# Side-chain changes in a minibinder against a Spirochaetales oxidase family protein

The target was a pyridoxamine 5'-phosphate oxidase family protein from Spirochaetales, possibly a single domain of it. Its site consisted mostly of loops, with hydrophobic and aromatic side chains alongside charged ones.

Target sequence: MLPKIVLEAWEERQLPFVLTTVASDGVPNSIYVISSGLYEGTDIMIADNYFEKTKANIEGGGKASVLFITTDGRPFQVKGTLTYHDSGPVYTFMRKVTPERFPRRAAVLLHPTEVYSGSERLL

Starting 68-residue binder: DLEENVRIFLIHAASNPESGIPVEEMLDILQRSGDVDAAERARLRAMLEAHVAAGKLEPTPDGRFRIR

In silico complex, binder last:
């Protein structure tokens, strides 16, 4: 569960931010993310608009990291795993909050295991 | 605006450097969503073609644009 300071910081995130995923052979892939939101006010959601290697890494069950900085310069990193949703309530939420100018193919939900504010571990 | 749309296209291209981006599909979505009309779509396309002419983007055999 994300700490409240992270949820509040999320609303001030600079775009794009970075999502890193890991392939089954350990190779990382990083992408820039624009389309994102906070599912139920508690869970980081990222829209799959044009994922390729990232989608494959998620399907392989690899770990992930979200790296963002707030507009006033506070850095955060959220590590965990991702689940992929092409239907259901997470997907429906994604379709509501992601502008129609994007394909909005699926929603990705982050399940946090470690959270950092700069050098400080929060989770 | 059209400059912000170019920036967004380039952000996605940077995230998919090998395969590039499906420019015609992306333009179709922008027009269908009402973000651009036909004239704006043509201008946005021309702005992307200018990036190709400048050597910043290159077309792929499967009809995408990728960063050069």
């Amino acid at each position: 569960m994300l700490p409240k300071i992270v949820l509040e910081a999320w609303e001030e995130r600079q775009l794009p931010f970075v999502l890193t995923t890991v392939a089954s052979d350990g190779v990382p892939n990083s992408i820039y993310v624009i389309s994102s939101g906070l599912y139920e006010g508690t869970d980081i959601m990222i829209a799959d608009n044009y994922f390729e290697k990232t989608k494959a890494n998620i399907e392989g069950g690899g770990k992930a990291s979200v790296l963002f900085i707030t507009t006033d310069g506070r850095p955060f990193q959220v590590k965990g795993t991702l689940t992929y949703h092409d239907s259901g309530p997470v997907y429906t939420f994604m379709r509501k909050v992601t502008p129609e100018r994007f394909p909005r193919r699926a929603a990705v939900l982050l399940h946090p295991t470690e959270v950092y504010s700069g050098s400080e571990r929060l989770l | 605006d059209l400059e912000e749309n170019v920036r967004i296209f380039l952000i996605h291209a940077a995230s998919n450097p090998e395969s590039g981006i499906p420019v015609e599909e992306m333009l179709d979505i922008l027009q269908r969503s009402g973000d651009v009309d036909a004239a704006e779509r043509a201008r946005l396309r021309a702005m992307l073609e200018a990036h190709v002419a400048a050597g910043k983007l290159e077309p792929t055999p499967d009809g995408r644009f990728r960063i050069r």

Binder helix 1 lay against target P16, I31, Y32, I34, Y50 and F102. The following loop met target Y50, E52 and K53, and helix 2 covered target Y50 and the E100 to P103 loop. All structures and binding outcomes came from computational prediction, and none was measured in the laboratory. Each step applied changes to the incumbent, the best binder so far, and was compared with it.

## The two helices and their hydrophobic partners

In step 1, introducing I11->G and I29->V severely impaired predicted binding. Binder I11 had rested on target P16 and I34, and binder I29 on target R101, F102 and P103. The variant could not be placed reliably. Both changes removed nonpolar surface, and glycine may also have loosened helix 1.

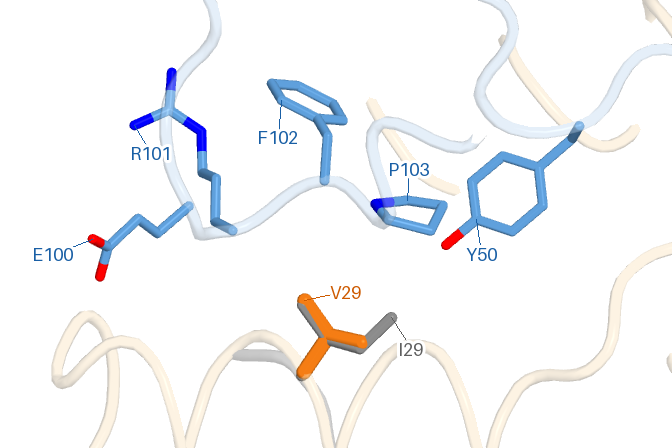
Binder I29->V overlaid on the earlier pose near target R101, F102 and P103, with the old side chain gray, the new one orange and target residues blue. Dashes in these pictures mark polar contacts in a single prediction; the description keeps to bonds found in a majority of the models.

The I8->Y, S15->I and L30->A variant of step 2 showed greatly reduced modelled binding, with no dependable pose. Binder I8 had contacted target I34 and F102, and binder L30 target R101. Binder S15 had hydrogen-bonded to the target Y32 backbone, which an isoleucine side chain cannot do.

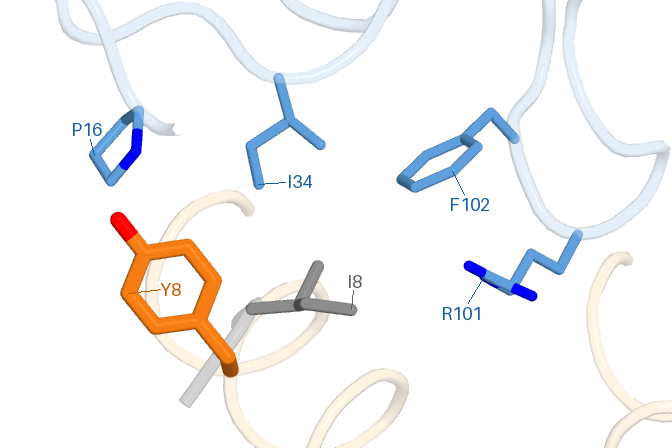
Binder I8->Y overlaid on the earlier pose, with target P16, I34, R101 and F102.

For R7->F with S33->K in step 3, the prediction was strongly impaired binding. Binder R7 had only grazed target L15 and P16, while binder S33 lay against target E100. Lysine may have been repelled by neighboring target R101, but the complex was too uncertain to show this.

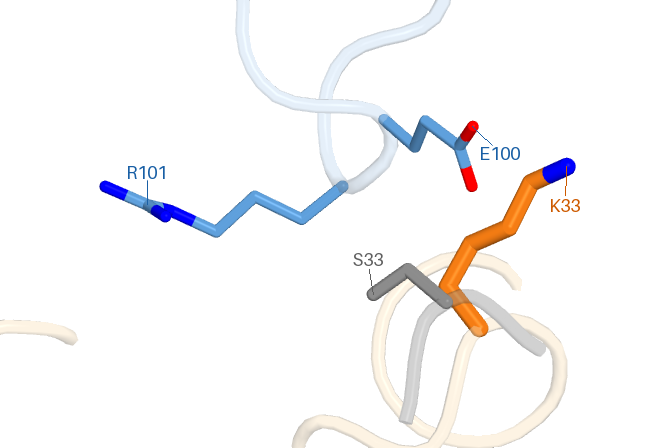
Binder S33->K beside target E100 and R101.

In step 4, R7->G with L30->A sharply weakened predicted binding, and the binder's placement was unresolved. Alanine shortened a side chain that had leaned on target R101, and glycine may have destabilized helix 1. Neither effect was isolated.

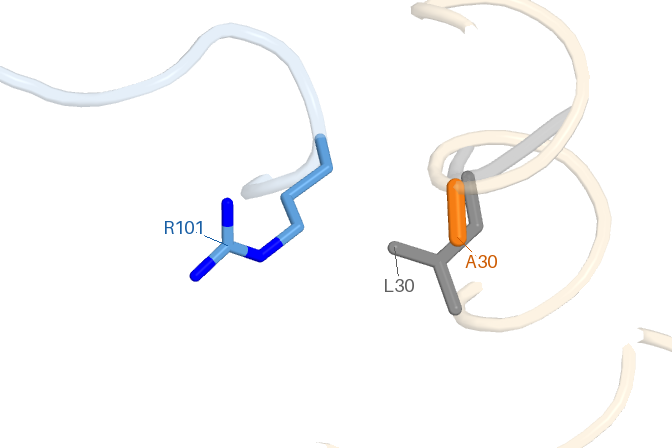
Binder L30->A beside target R101.

When introduced in step 5, H12->L and M26->I greatly impaired computed binding. Both original residues had touched target Y50, and binder H12 also met target F102. No trustworthy pose emerged, but branched aliphatic side chains may have fitted this aromatic patch poorly.

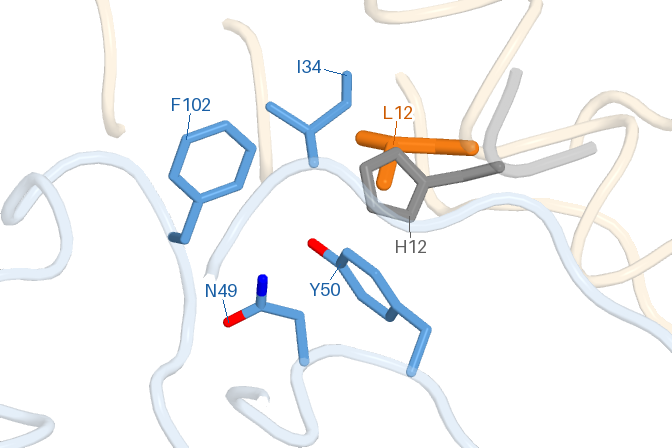
Binder H12->L among target I34, N49, Y50 and F102.

The N5->D and H12->F variant of step 6 showed improved predicted binding and became the incumbent. Binder D5 turned a marginal contact with target R101 into a salt bridge. Binder F12 retained target Y50 and F102 and added target N49. Charge pairing, a larger hydrophobic ring or both could account for the gain.

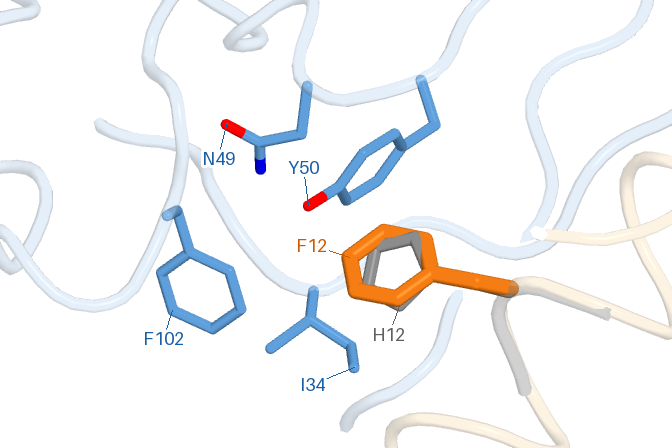
Binder H12->F among target I34, N49, Y50 and F102.

## Helix 2 and its flanking loops

For M26->Y with D35->E in step 7, the model indicated much poorer binding and gave no reliable pose. Binder M26 had lain against target Y50, and binder D35 had formed a salt bridge with target R101. Glutamate preserved the charge, and the former contacts did not explain so large a loss.

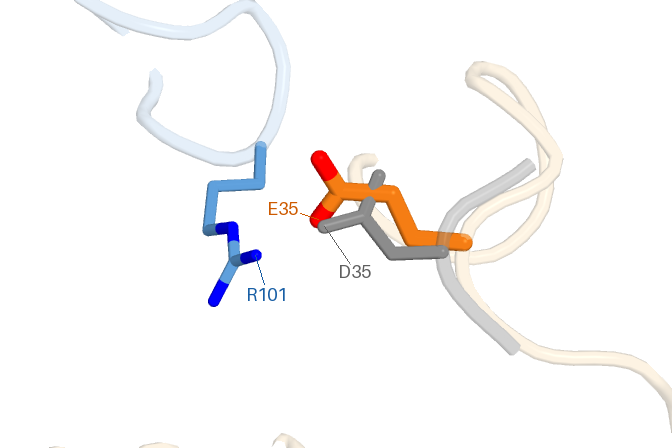
Binder D35->E overlaid on the earlier pose, with target R101.

In step 8, F12->I, S15->T and I29->D greatly weakened modelled binding. Binder I12 kept target Y50 but lost target N49 and F102, whereas binder T15 preserved the serine's contacts. Binder D29 exchanged packing against target R101, F102 and P103 for a hydrogen bond to target Y50. Reduced nonpolar burial was a plausible cause.

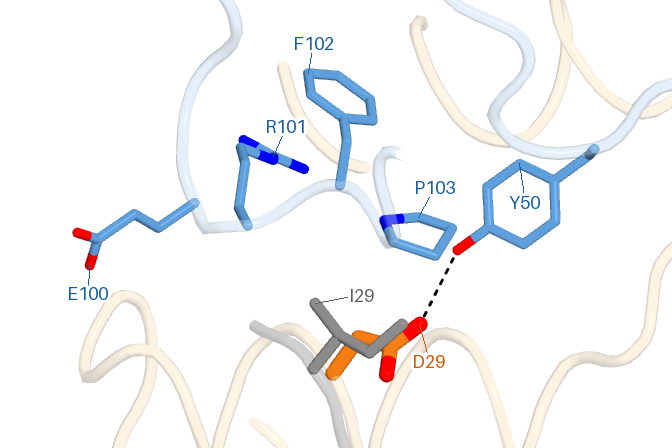
Binder I29->D near target Y50, R101, F102 and P103.

Introducing E18->Y and G20->N in step 9 severely impaired predicted binding and left the pose uncertain. Tyrosine removed the charge that had paired binder E18 with target K53. Binder G20 had scarcely reached target E52, but its flexibility may have helped the loop turn.

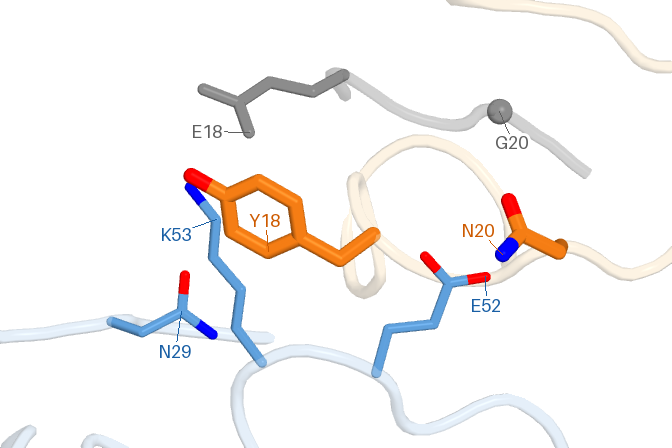
Binder E18->Y and G20->N overlaid on the earlier pose, with target N29, E52 and K53.

The I11->V, I29->Y and R64->L variant of step 10 showed reduced computed binding. Binder V11 kept target P16 and I34 but lost the contact with target Y32 seen in the incumbent. Binder Y29 no longer met target F102, and binder L64, in strand 2, gave up the salt bridge to target E52. Any of these losses could have contributed.

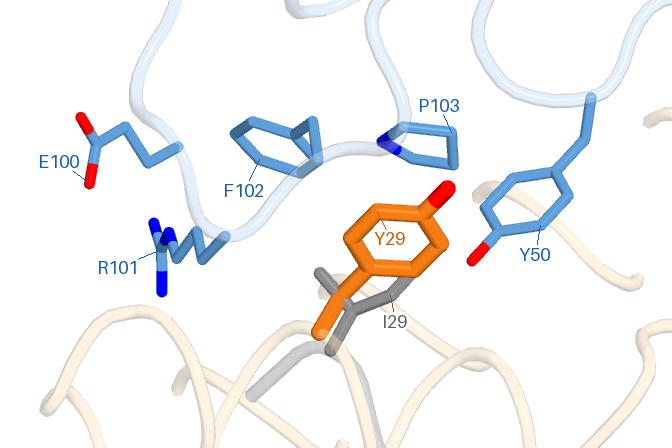
Binder I29->Y near target Y50, R101, F102 and P103.

For I29->L with D35->E in step 11, the prediction was improved binding, and both changes were carried forward. Binder L29 retained target R101 and P103 but not F102, and binder E35 kept the salt bridge to target R101. Binder I8 and S33 now also touched that arginine, suggesting that fuller enclosure of it helped. D35->E, part of the losing pair in step 7, was thus acceptable in this combination.

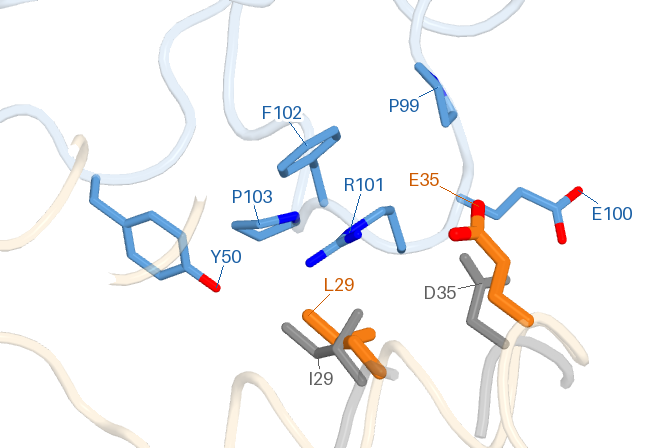
Binder I29->L and D35->E with target Y50 and the P99 to P103 loop.

In step 12, A14->L with E35->K weakened predicted binding by a large margin. Binder L14 still rested on target Y32, as alanine had. Binder K35 lost the salt bridge and only brushed target R101, making charge reversal the likelier cause, although it was not tested alone.

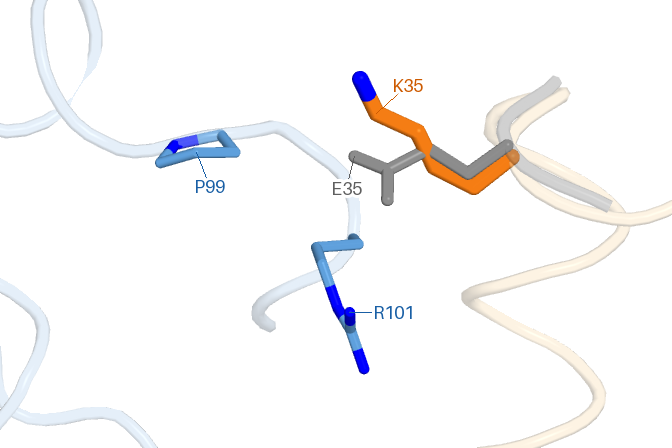
Binder E35->K beside target P99 and R101.

When introduced in step 13, L30->Q and S33->D impaired modelled binding. Both positions kept their packing partners, but binder D33 brought a negative charge close to target E100, probably causing repulsion. Target R101 also lost its salt bridge with binder D5 and its contact with binder I8.

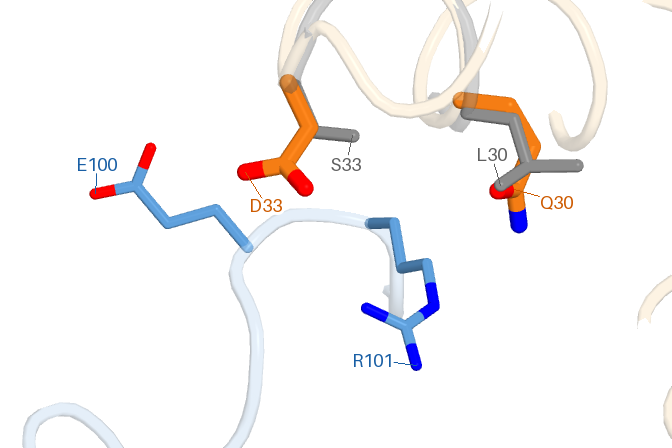
Binder L30->Q and S33->D beside target E100 and R101.

The D1->S, E25->Q and M26->Y variant of step 14 showed improved predicted binding and replaced the incumbent. Binder position 1 made no lasting contact in either form. Binder E25 had already lost its initial salt bridge to target R105, and the glutamine only skimmed target Y50, P103 and R105.

Binder Y26 traded packing against target Y50 for a hydrogen bond to target R101, while binder I21 picked up target Y50 and binder E35 lost its salt bridge. The same binder Y26 and E35 pair had fared badly in step 7, so its value apparently depended on context, perhaps on binder L29 or Q25.

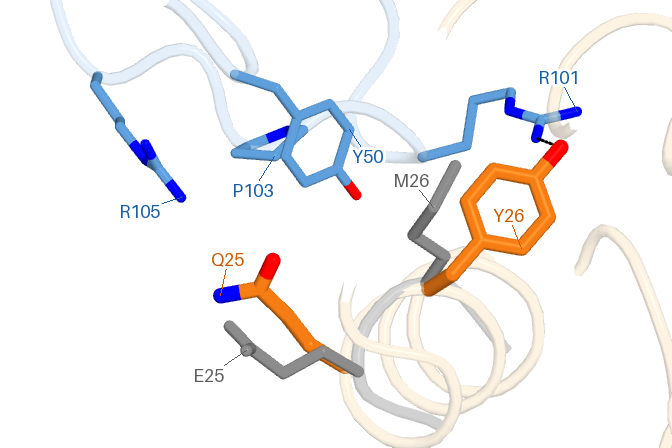
Binder E25->Q and M26->Y with target Y50, R101, P103 and R105.

## The polar rim and the aromatic patch

For A14->R, S19->L and R64->A in step 15, the model indicated greatly impaired binding. Binder R14 lost touch with target Y32. Target E52 lost both its hydrogen bond from binder S19 and its salt bridge with binder R64, and instead lay against leucine, probably a poor environment for a carboxylate.

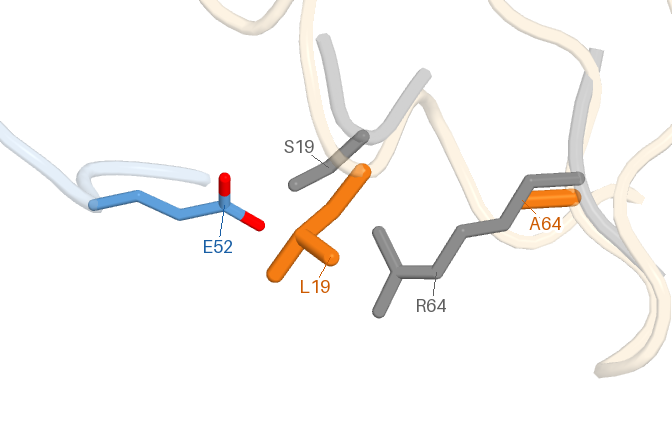
Binder S19->L and R64->A around target E52.

In step 16, R7->H with F12->Y had essentially no effect on predicted binding, and the incumbent stayed. Binder H7 gave up faint contacts with target L15 and P16. Binder Y12 kept the phenylalanine's packing and added a hydrogen bond to target N49, suggesting that the ring mattered more than the hydroxyl.

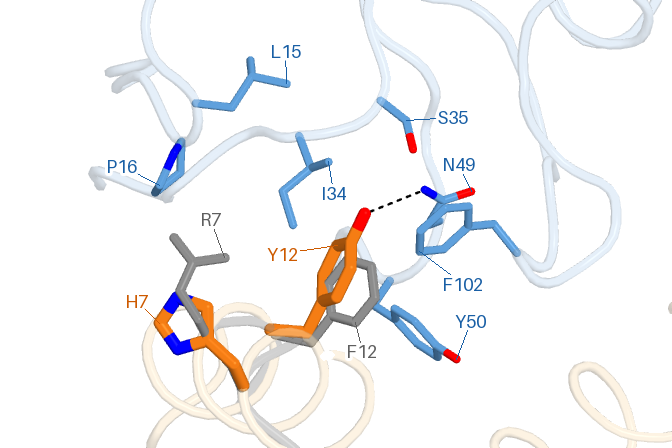
Binder R7->H and F12->Y with target L15, P16, N49, Y50 and F102.

Introducing Y26->W, L30->W and S33->A in step 17 severely impaired computed binding. Binder W26 met target Y50 instead of hydrogen-bonding to target R101, binder W30 added target F102, and binder A33 kept the serine's partners. Binder E35 regained its salt bridge, but binder D5 and R64 lost theirs. The bulky rings may have shifted the whole interface.

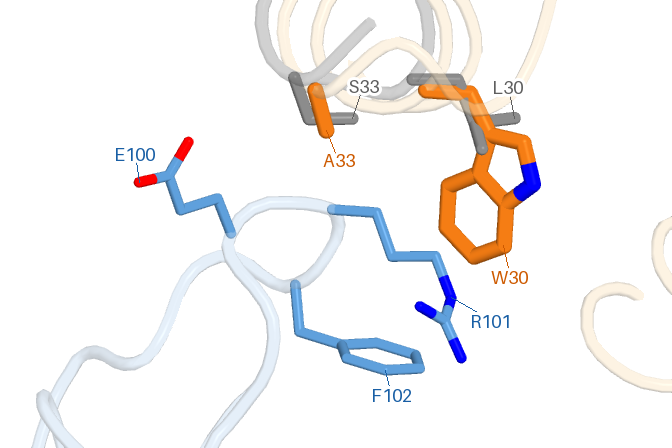
Binder L30->W and S33->A near target E100, R101 and F102.

The F12->V and S19->K variant of step 18 showed far weaker predicted binding and could not be positioned with confidence. Valine was probably too small to replace the ring against target N49, Y50 and F102. Lysine replaced a hydrogen-bonding partner of target E52, and its complementary charge did not rescue the variant.

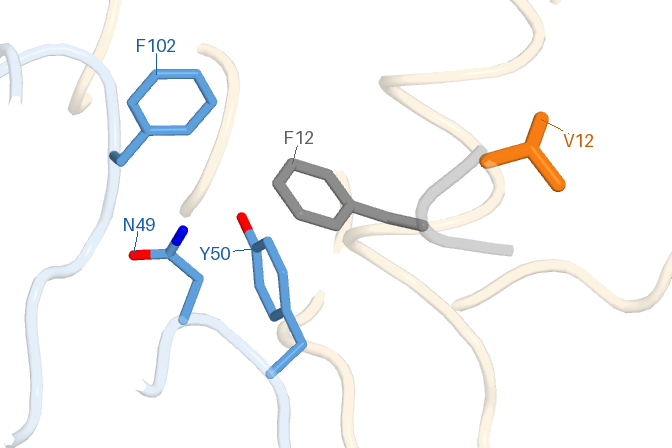
Binder F12->V overlaid on the earlier pose, with target N49, Y50 and F102.

For S15->G with I21->T in step 19, the prediction was heavily impaired binding. Binder G15 lost the hydrogen bond to the target Y32 backbone and hardly reached target I31, while binder T21 left target Y50. The contact of binder A14 with target Y32 and the hydrogen bond from binder Y26 to target R101 also disappeared, suggesting a wider loosening.

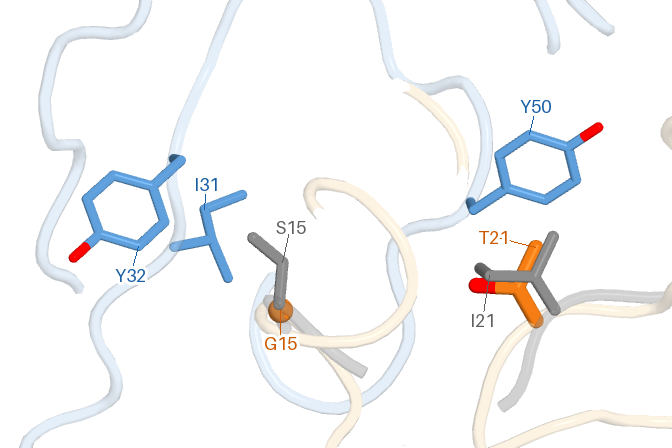
Binder S15->G and I21->T with target I31, Y32 and Y50.

## The interface as a whole

The best design was that of step 14, which carried D1->S, N5->D, H12->F, E25->Q, M26->Y, I29->L and D35->E. Its predicted binding was far better than that of the start, and its interface was modelled with confidence.

Final sequence: SLEEDVRIFLIFAASNPESGIPVEQYLDLLQRSGEVDAAERARLRAMLEAHVAAGKLEPTPDGRFRIR

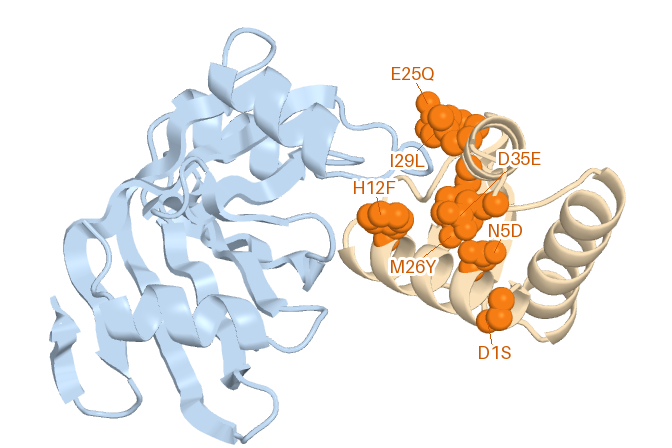
The final complex, with the target pale blue, the binder pale orange and side chains differing from the start as orange spheres.

Because every step combined changes, preferences at single positions remained inferences. On helix 1, the predictions favored phenylalanine or tyrosine at binder position 12, against target N49, Y50 and F102. Around it, the best design kept hydrophobic I8 and I11 against target I34, small A14 against target Y32, and the S15 hydroxyl for that residue's backbone. In the loop and strand, the predictions favored binder E18 opposite target K53, binder S19 and R64 at target E52, and nonpolar binder I21 on target Y50.

They also favored surrounding target R101 with acidic side chains at binder positions 5 and 35, leucines at 29 and 30 and, in that setting, a hydrogen-bonding tyrosine at 26, with serine at 33 beside target E100. They disfavored combinations that put glycine in helix 1, an aliphatic residue at binder position 12, tryptophans in helix 2 or like charges beside target E100 or R101, and those that stripped target E52 or K53 of polar partners.